The target was SpoVG, a septation regulator from Staphylococcus. Its binding site spanned several strands, the adjoining loops and part of a helix.

Target sequence: MKVTDVRLRKIQTDSRMKALVSITLDEAFVIHDLRVIEGNSGLFVAMPSKRTPDGEFRDIAHPINSEMRQEIQDAVMKVYDETDEVIPDKNASSDVTEESDEA

Starting 91-residue minibinder: GPKAEGYTFYQLYNALLRLTREKVAGQGVTEKDIKDGIEELYFDAMFEIFKEGTGETPSITSAHRRLTKNYSVDELTDMVVAIVKSRLANQ

Structure prediction before any mutation:
């Protein structure tokens, strides 16, 4: 299974969330709401999670082996490094921050 | 104390928000600063999962499992306090 397209929007923000990403698998299946996040010593790709009615988070989609995990990471980061476009303050709030506001 | 295993995301988040607020009271720390600190705690856990390169994939879900399995609520609160103070020092 291969990542065949990456669409990425860099976000100008004070948070560690640096981009919102969609990937296409095998020219046939799209996953939305991946994120590029700045860790302590580098950038990484986090998989999308959805807030459930009971206030939990559950993954919508994720790789189940290391080959697919590395394929996604490499493909997204290649496009990230090539992208100069930045949009105003993130259009999607951090899932962690938004979840807390409904407590 | 006991690890935070068994806390749902919501339960842990609200506990961290409340306990951090108490520890930083009167220090010019805003609610947004605390929420950002909790967010960074989760992002740091995601990064550790990424760096390991093993069966787990970075996400809010896997970060939550990692944090609750390895730490107590008090330990996590102290980590959030440290993050908040570090972030403010870098402003």
């Amino acid at each position: 299974m291969k990542v065949t397209d990456v669409r990425l929007r860099k976000i100008q923000t004070d948070s560690r969330m640096k981009a919102l990403v969609s990937i296409t698998l095998d020219e046939a299946f799209v996953i939305h709401d991946l994120r590029v996040i700045e860790g302590n010593s580098g950038l990484f790709v986090a998989m999308p999670s959805k807030r459930t009615p009971d206030g939990e988070f559950r993954d919508i989609a994720h790789p189940i082996n290391s080959e697919m995990r590395q394929e996604i990471q490499d493909a997204v980061m290649k496009v990230y490094d090539e992208t100069d476009e930045v949009i105003p303050d993130k259009n999607a709030s951090s899932d962690v921050t938004e979840e807390s506001d409904e407590a | 104390g006991p690890k935070a295993e068994g806390y749902t995301f919501y339960q842990l988040y609200n506990a961290l928000l409340r306990l951090t607020r108490e520890k930083v009271a009167g220090q010019g720390v805003t609610e947004k600063d605390i929420k950002d600190g909790i967010e960074e705690l989760y992002f740091d856990a995601m990064f550790e999962i990424f760096k390991e390169g093993t069966g787990e994939t970075p996400s809010i879900t896997s970060a939550h499992r990692r944090l609750t399995k390895n730490y107590s609520v008090d330990e996590l609160t102290d980590m959030v306090v440290a993050i908040v103070k570090s972030r403010l020092a870098n402003q």

All structures and binding effects were computed, not measured, and may be mistaken. Each candidate was made from the current lead, initially the starting design, and compared with it.

## Glu39→Lys and Ser59→Ala

With Glu39→Lys in helix 2 and Ser59→Ala in the following loop, the candidate ranked far lower. Glu39 had hydrogen-bonded to target Ser94 and Thr97, and Ser59 to target Asp59. Alanine lacks the hydroxyl for that bond and lysine reverses a charge, but no reliable complex emerged, and neither swap could be singled out.

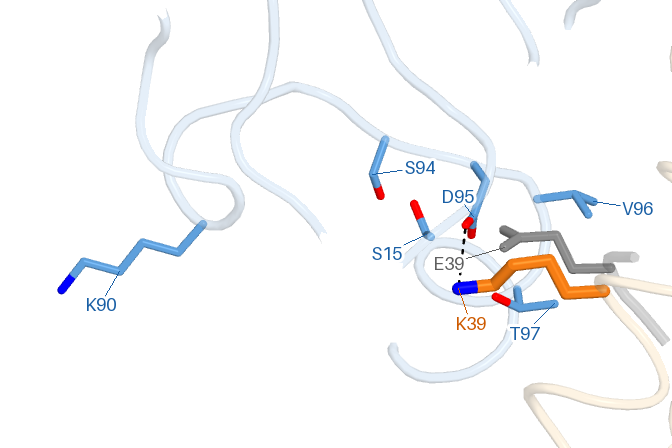
Glu39→Lys near target Ser94 and Thr97, with the old side chain gray, the new one orange and target residues blue. Here and below, any dashes link polar atoms that lie close in one sampled model; some don't hold up in repeat predictions, and the text doesn't count them.

## Phe9→His and Glu39→His

Pairing Phe9→His in helix 1 with Glu39→His left predicted binding about the same. His9 still lay against target Phe57, and His39 kept a hydrogen bond to target Thr97, so each histidine may have covered part of its predecessor's role. Neither was kept.

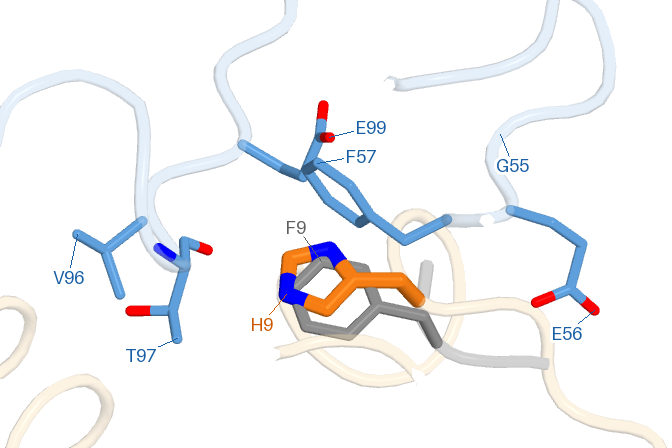
Phe9→His beside target Gly55, Phe57 and Thr97.

## Phe47→Glu and Thr61→Pro

Phe47→Glu in helix 2 and Thr61→Pro in helix 3 gave a far better predicted binder, which became the current lead. Glu47 retained contact with target Gly39 and Phe44 while adding hydrogen bonds that a phenyl ring cannot make, to the Asn40 and Ser41 backbone and the Ser41 side chain. Binder Lys51 also bonded to that serine.

Pro61 traded threonine's hydrogen bonds for packing against target Ser49, Phe57, Arg58 and Asp59, and proline often suits a helix's first turn. Either swap, or both, could have supplied the gain.

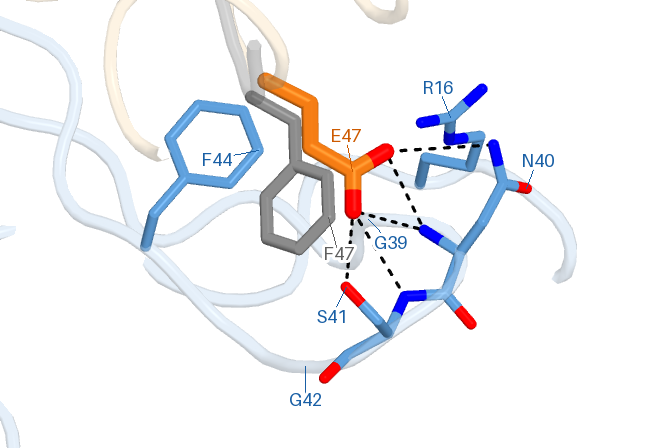
Phe47→Glu among target Gly39, Asn40, Ser41 and Phe44.

## Glu40→Phe and Phe50→Tyr

The candidate carrying Glu40→Phe and Phe50→Tyr, both in helix 2, was predicted to bind worse. Phe40 touched target Arg16 but could not replace glutamate's salt bridge to it. Tyr50 stayed against target Phe44 and Gln73 and added a hydrogen bond to the latter. The lost charge pair was a plausible cause, though it was not tested alone.

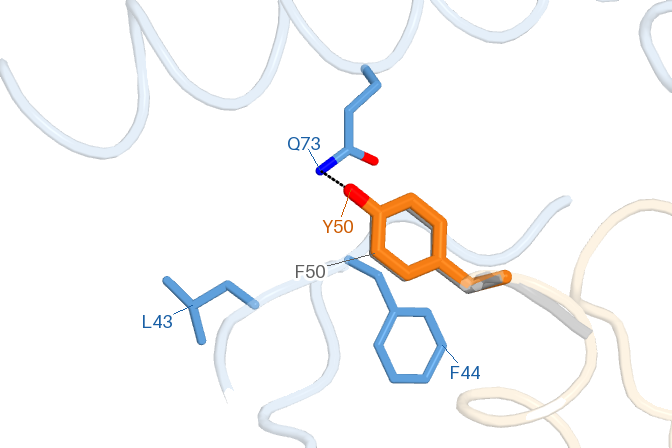
Phe50→Tyr beside target Phe44 and Gln73.

## Phe9→Tyr

Phe9→Tyr ranked about level with the current lead and was not adopted. The ring still rested on target Phe57, and backbone hydrogen bonds appeared to target Gly55 and Glu56. The extra hydroxyl seemed to add little.

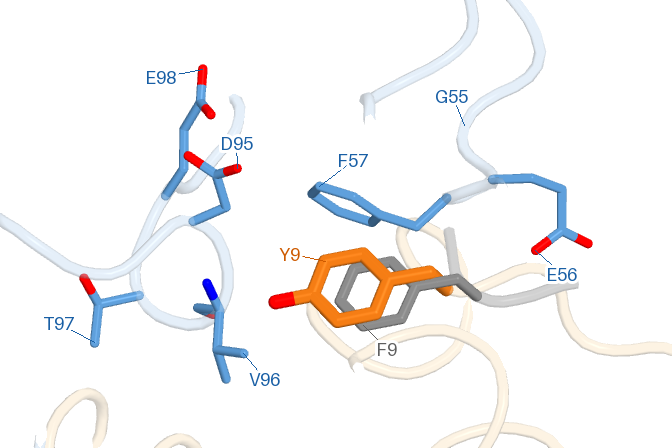
Phe9→Tyr with target Gly55, Glu56 and Phe57.

## Ile60→Leu

Ile60→Leu in helix 3 made no clear difference to predicted binding, so isoleucine stayed. These similarly sized hydrophobic side chains both met target Phe57. A new salt bridge from binder Arg65 to target Asp59 brought no evident benefit.

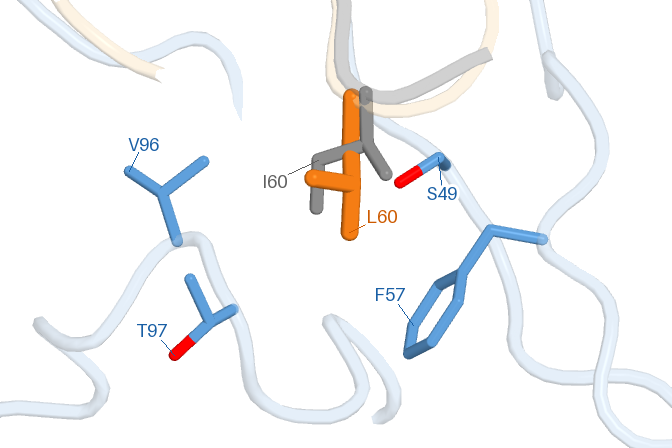
Ile60→Leu near target Ser49 and Phe57.

## Phe9→Leu and Met46→Tyr

Combining Phe9→Leu with Met46→Tyr in helix 2 produced a far poorer predicted binder. Phe9 had leaned on target Phe57 and Met46 on target Phe44, but the candidate could not be placed with confidence. Losing a ring at the first contact or crowding the second might have been responsible.

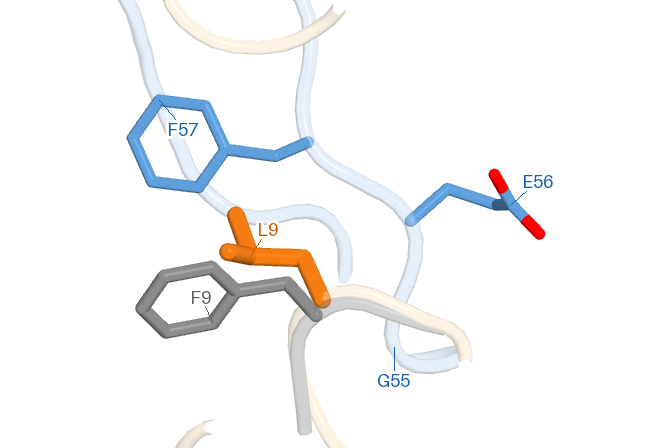
Phe9→Leu with target Gly55, Glu56 and Phe57.

## Glu47→Lys

On its own, Glu47→Lys ranked far lower. No dependable binding arrangement was found. Lysine's amine cannot accept hydrogen bonds as the carboxylate could at target Asn40 and Ser41, which suggested that the current lead relied on those bonds.

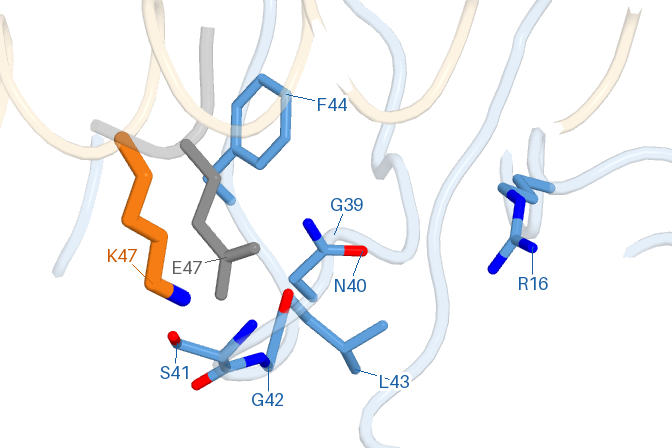
Glu47→Lys near target Asn40, Ser41 and Phe44.

## Gly55→Leu and Ile60→Lys

Together, the loop swap Gly55→Leu and Ile60→Lys were computed to be unfavorable. Binder Gly55 had made a backbone hydrogen bond to target Arg69; leucine only grazed that residue, which bonded to binder Thr54 instead. Lys60 kept contact with target Phe57 and reached the Asp95 backbone. The cost may have come from reduced loop flexibility or from placing a charge at a hydrophobic contact.

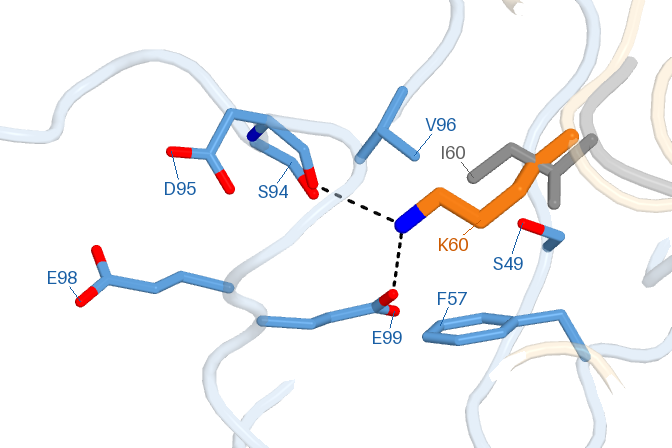
Ile60→Lys beside target Phe57, Asp95 and Val96.

## Glu47→His and Phe50→Ala

Glu47→His with Phe50→Ala was predicted to bind far worse. His47 held a hydrogen bond to the target's Asn40 backbone, but target Ser41 lost its bonds to both this position and binder Lys51. The small Ala50 still touched target Phe44 but no longer reached Gln73. Binder Arg87 also came near target Arg16, a possible source of repulsion.

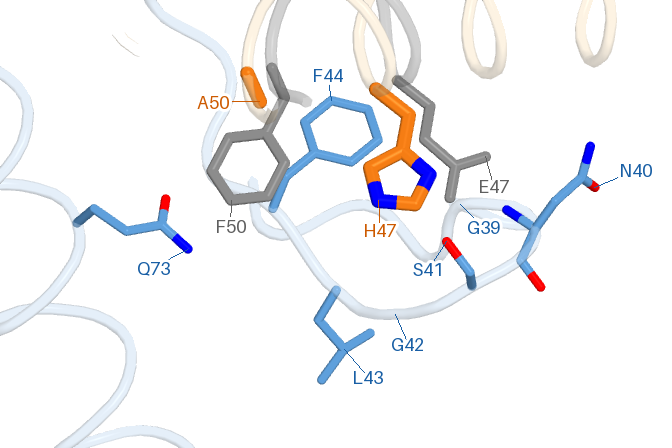
Glu47→His and Phe50→Ala with target Asn40, Ser41, Phe44 and Gln73.

## Ile60→Glu

The Ile60→Glu candidate was a poorer predicted binder. Glutamate stayed against target Phe57 and even added a salt bridge to target Arg35 and a hydrogen bond to Ser49. The contacts alone did not explain the drop. A penalty for partly burying a charge would fit this result, the lysine candidate and the tolerance of leucine.

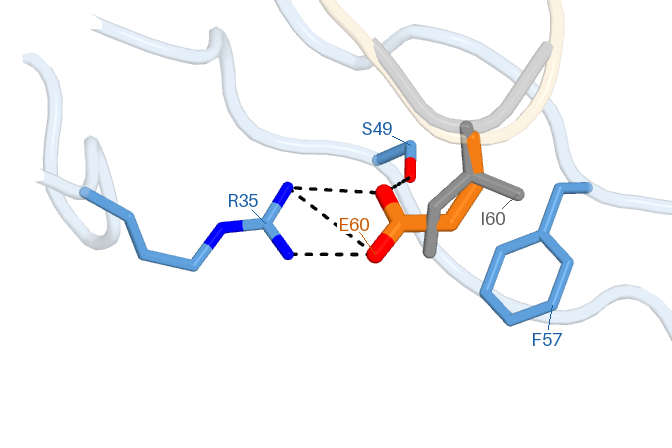
Ile60→Glu among target Arg35, Ser49 and Phe57.

## Phe9→Lys and Pro61→Leu

The pair Phe9→Lys and Pro61→Leu ranked far lower. Lys9 still met target Phe57, though without an aromatic ring. Leu61 touched only target Asp59, giving up proline's contacts with Ser49, Phe57 and Arg58. That looser fit may have mattered, but the lysine's share was unknown.

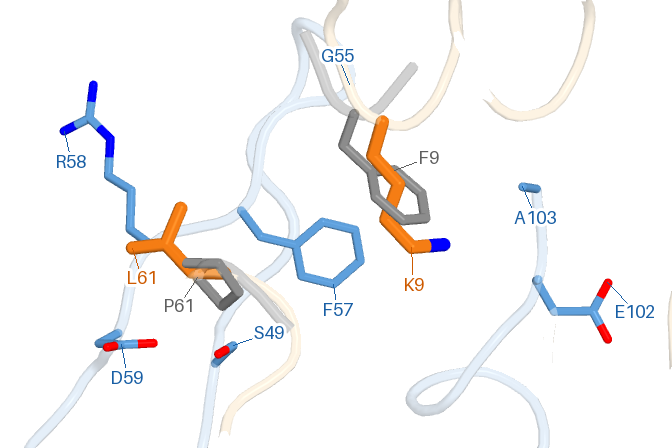
Pro61→Leu and Phe9→Lys with target Ser49, Phe57, Arg58 and Asp59.

## Glu47→Asp and Phe50→Leu

Glu47→Asp plus Phe50→Leu was computed to be strongly unfavorable, and no trustworthy complex was obtained. Although charge and hydrophobicity were preserved, both side chains shrank. Aspartate may have fallen short of target Asn40 and Ser41, or leucine may have filled the space by target Phe44 and Gln73 poorly.

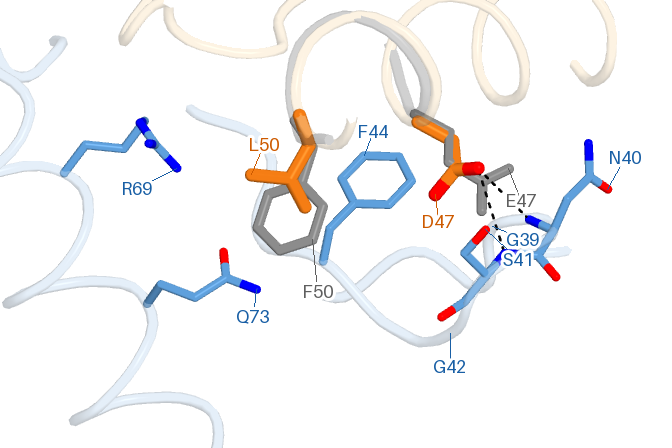
Glu47→Asp and Phe50→Leu near target Asn40, Ser41, Phe44 and Gln73.

## Phe43→Gln

With Phe43→Gln in helix 2, the candidate was predicted to bind worse. Glutamine touched the same target residues, Arg16 and Ile37. A broad aromatic face probably suited the flat guanidinium group and the hydrophobic isoleucine better than a flexible, polar side chain did.

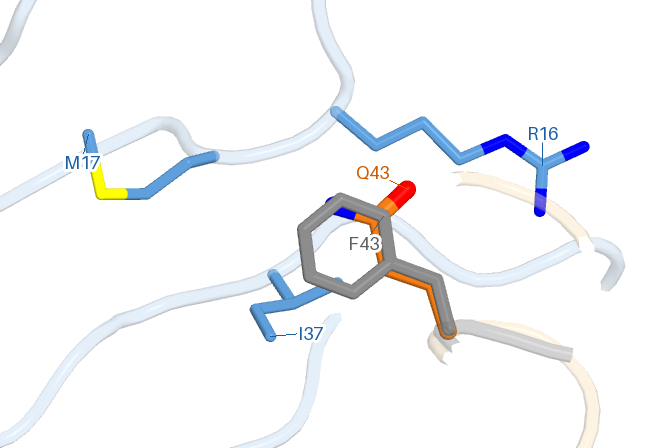
Phe43→Gln beside target Arg16, Met17 and Ile37.

## Tyr10→Asp

Tyr10→Asp in helix 1 ranked higher and was carried forward. Aspartate preserved the packing and backbone hydrogen bond with target Gly55 and added a salt bridge to target Arg51. This charge pairing, unavailable to tyrosine, likely accounted for the gain.

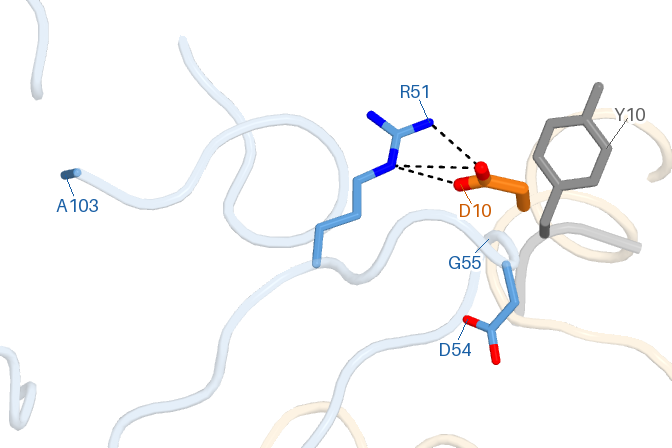
Tyr10→Asp with target Arg51, Asp54 and Gly55.

## Asp36→Leu

Asp36→Leu in helix 2 yielded a better predicted binder, which took over as the current lead. Aspartate had made no lasting contact, whereas leucine settled against target Ser15. Binder Glu39 gained a hydrogen bond to that serine, binder Arg87 bonded to the target's Asp14 backbone, and binder Phe43 reached target Met17, although binder Thr57 left target Met47. Replacing an acid near Asp14 with a nonpolar group may have let this target loop fit more closely.

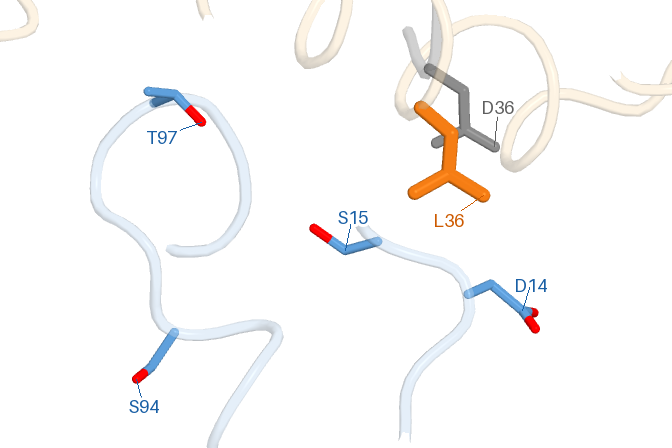
Asp36→Leu beside target Asp14 and Ser15.

## Gly55→Asn

Predicted binding was essentially unchanged by Gly55→Asn, and glycine was retained. In this background, both residues merely brushed target Arg69, while binder Thr54 gained a backbone hydrogen bond to it. Asparagine can adopt some of glycine's unusual backbone angles, which may explain why the loop tolerated it.

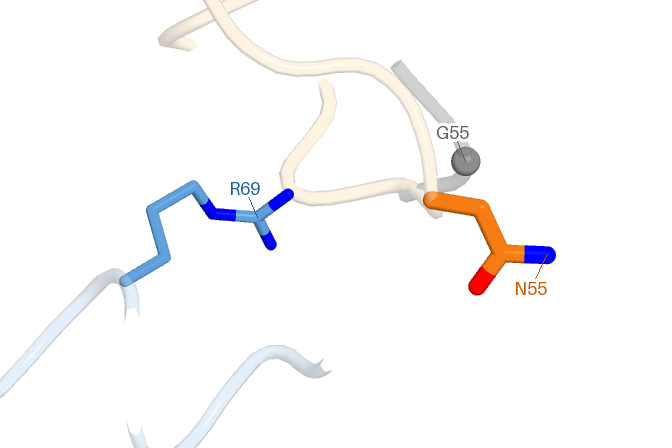
Gly55→Asn near target Arg69.

## Asp10→Thr and Pro58→Val

Asp10→Thr with the loop swap Pro58→Val ranked about the same, leaving the current lead in place. Val58 reproduced proline's contacts with target Phe44 and Ala46 and its backbone bond to Met47. Thr10 lost the salt bridge to target Arg51 but added a hydrogen bond to the target's Gly55 backbone, perhaps compensating.

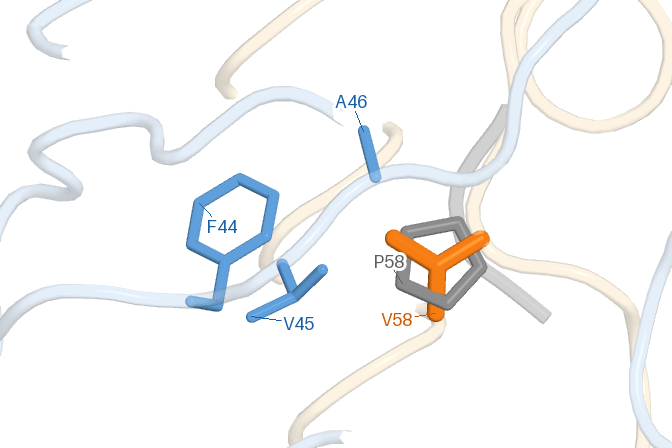
Pro58→Val against target Phe44, Val45 and Ala46.

## Asp10→Glu

Asp10→Glu was computed to be roughly neutral and was not kept. The longer acid maintained the salt bridge to target Arg51 and the contacts with target Gly55, suggesting that either length sufficed.

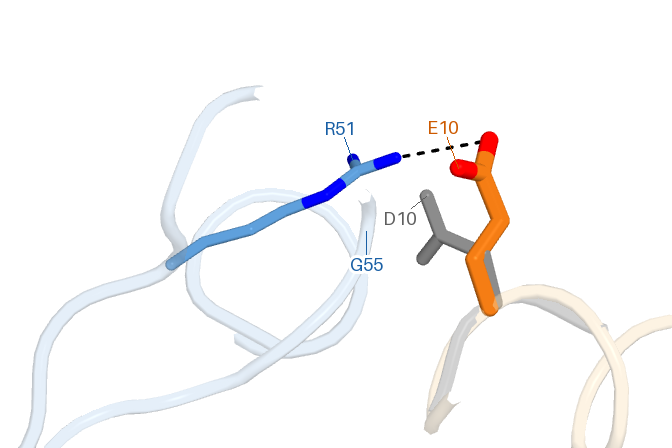
Asp10→Glu with target Arg51 and Gly55.

## The overall best design

The final lead carried Tyr10→Asp, Asp36→Leu, Phe47→Glu and Thr61→Pro. It ranked far higher than the start, and its interface was predicted with confidence.

Final sequence: GPKAEGYTFDQLYNALLRLTREKVAGQGVTEKDIKLGIEELYFDAMEEIFKEGTGETPSIPSAHRRLTKNYSVDELTDMVVAIVKSRLANQ

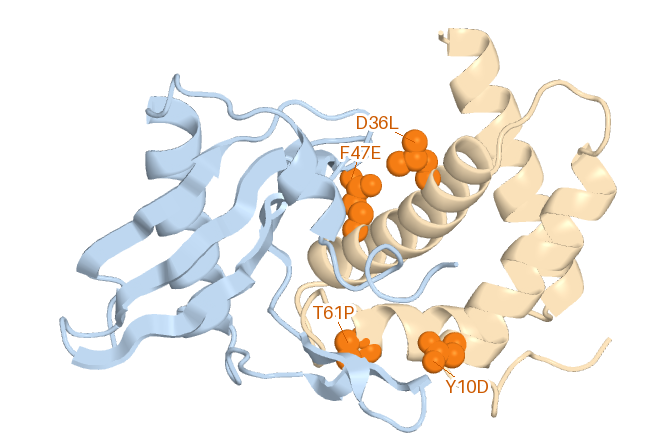
The final complex, with the target pale blue, the binder pale orange and side chains that differ from the start as orange spheres.

Along binder helix 2, the predictions favored glutamate at 47 to hydrogen-bond with target Asn40 and Ser41, phenylalanine at 43 against target Arg16 and Ile37, and leucine at 36 beside target Ser15. Paired swaps gave less direct support for keeping Glu40 opposite target Arg16, and Met46 and Phe50 on target Phe44.

Around target Phe57, they favored an aliphatic residue at binder position 60 and, more tentatively, a ring at 9 and proline at 61. Either acid at 10 paired with target Arg51, though threonine was tolerated in a double swap. The clearest things to avoid were lysine at 47, glutamine at 43, a charge at 60, and shrinking positions 47 and 50 together.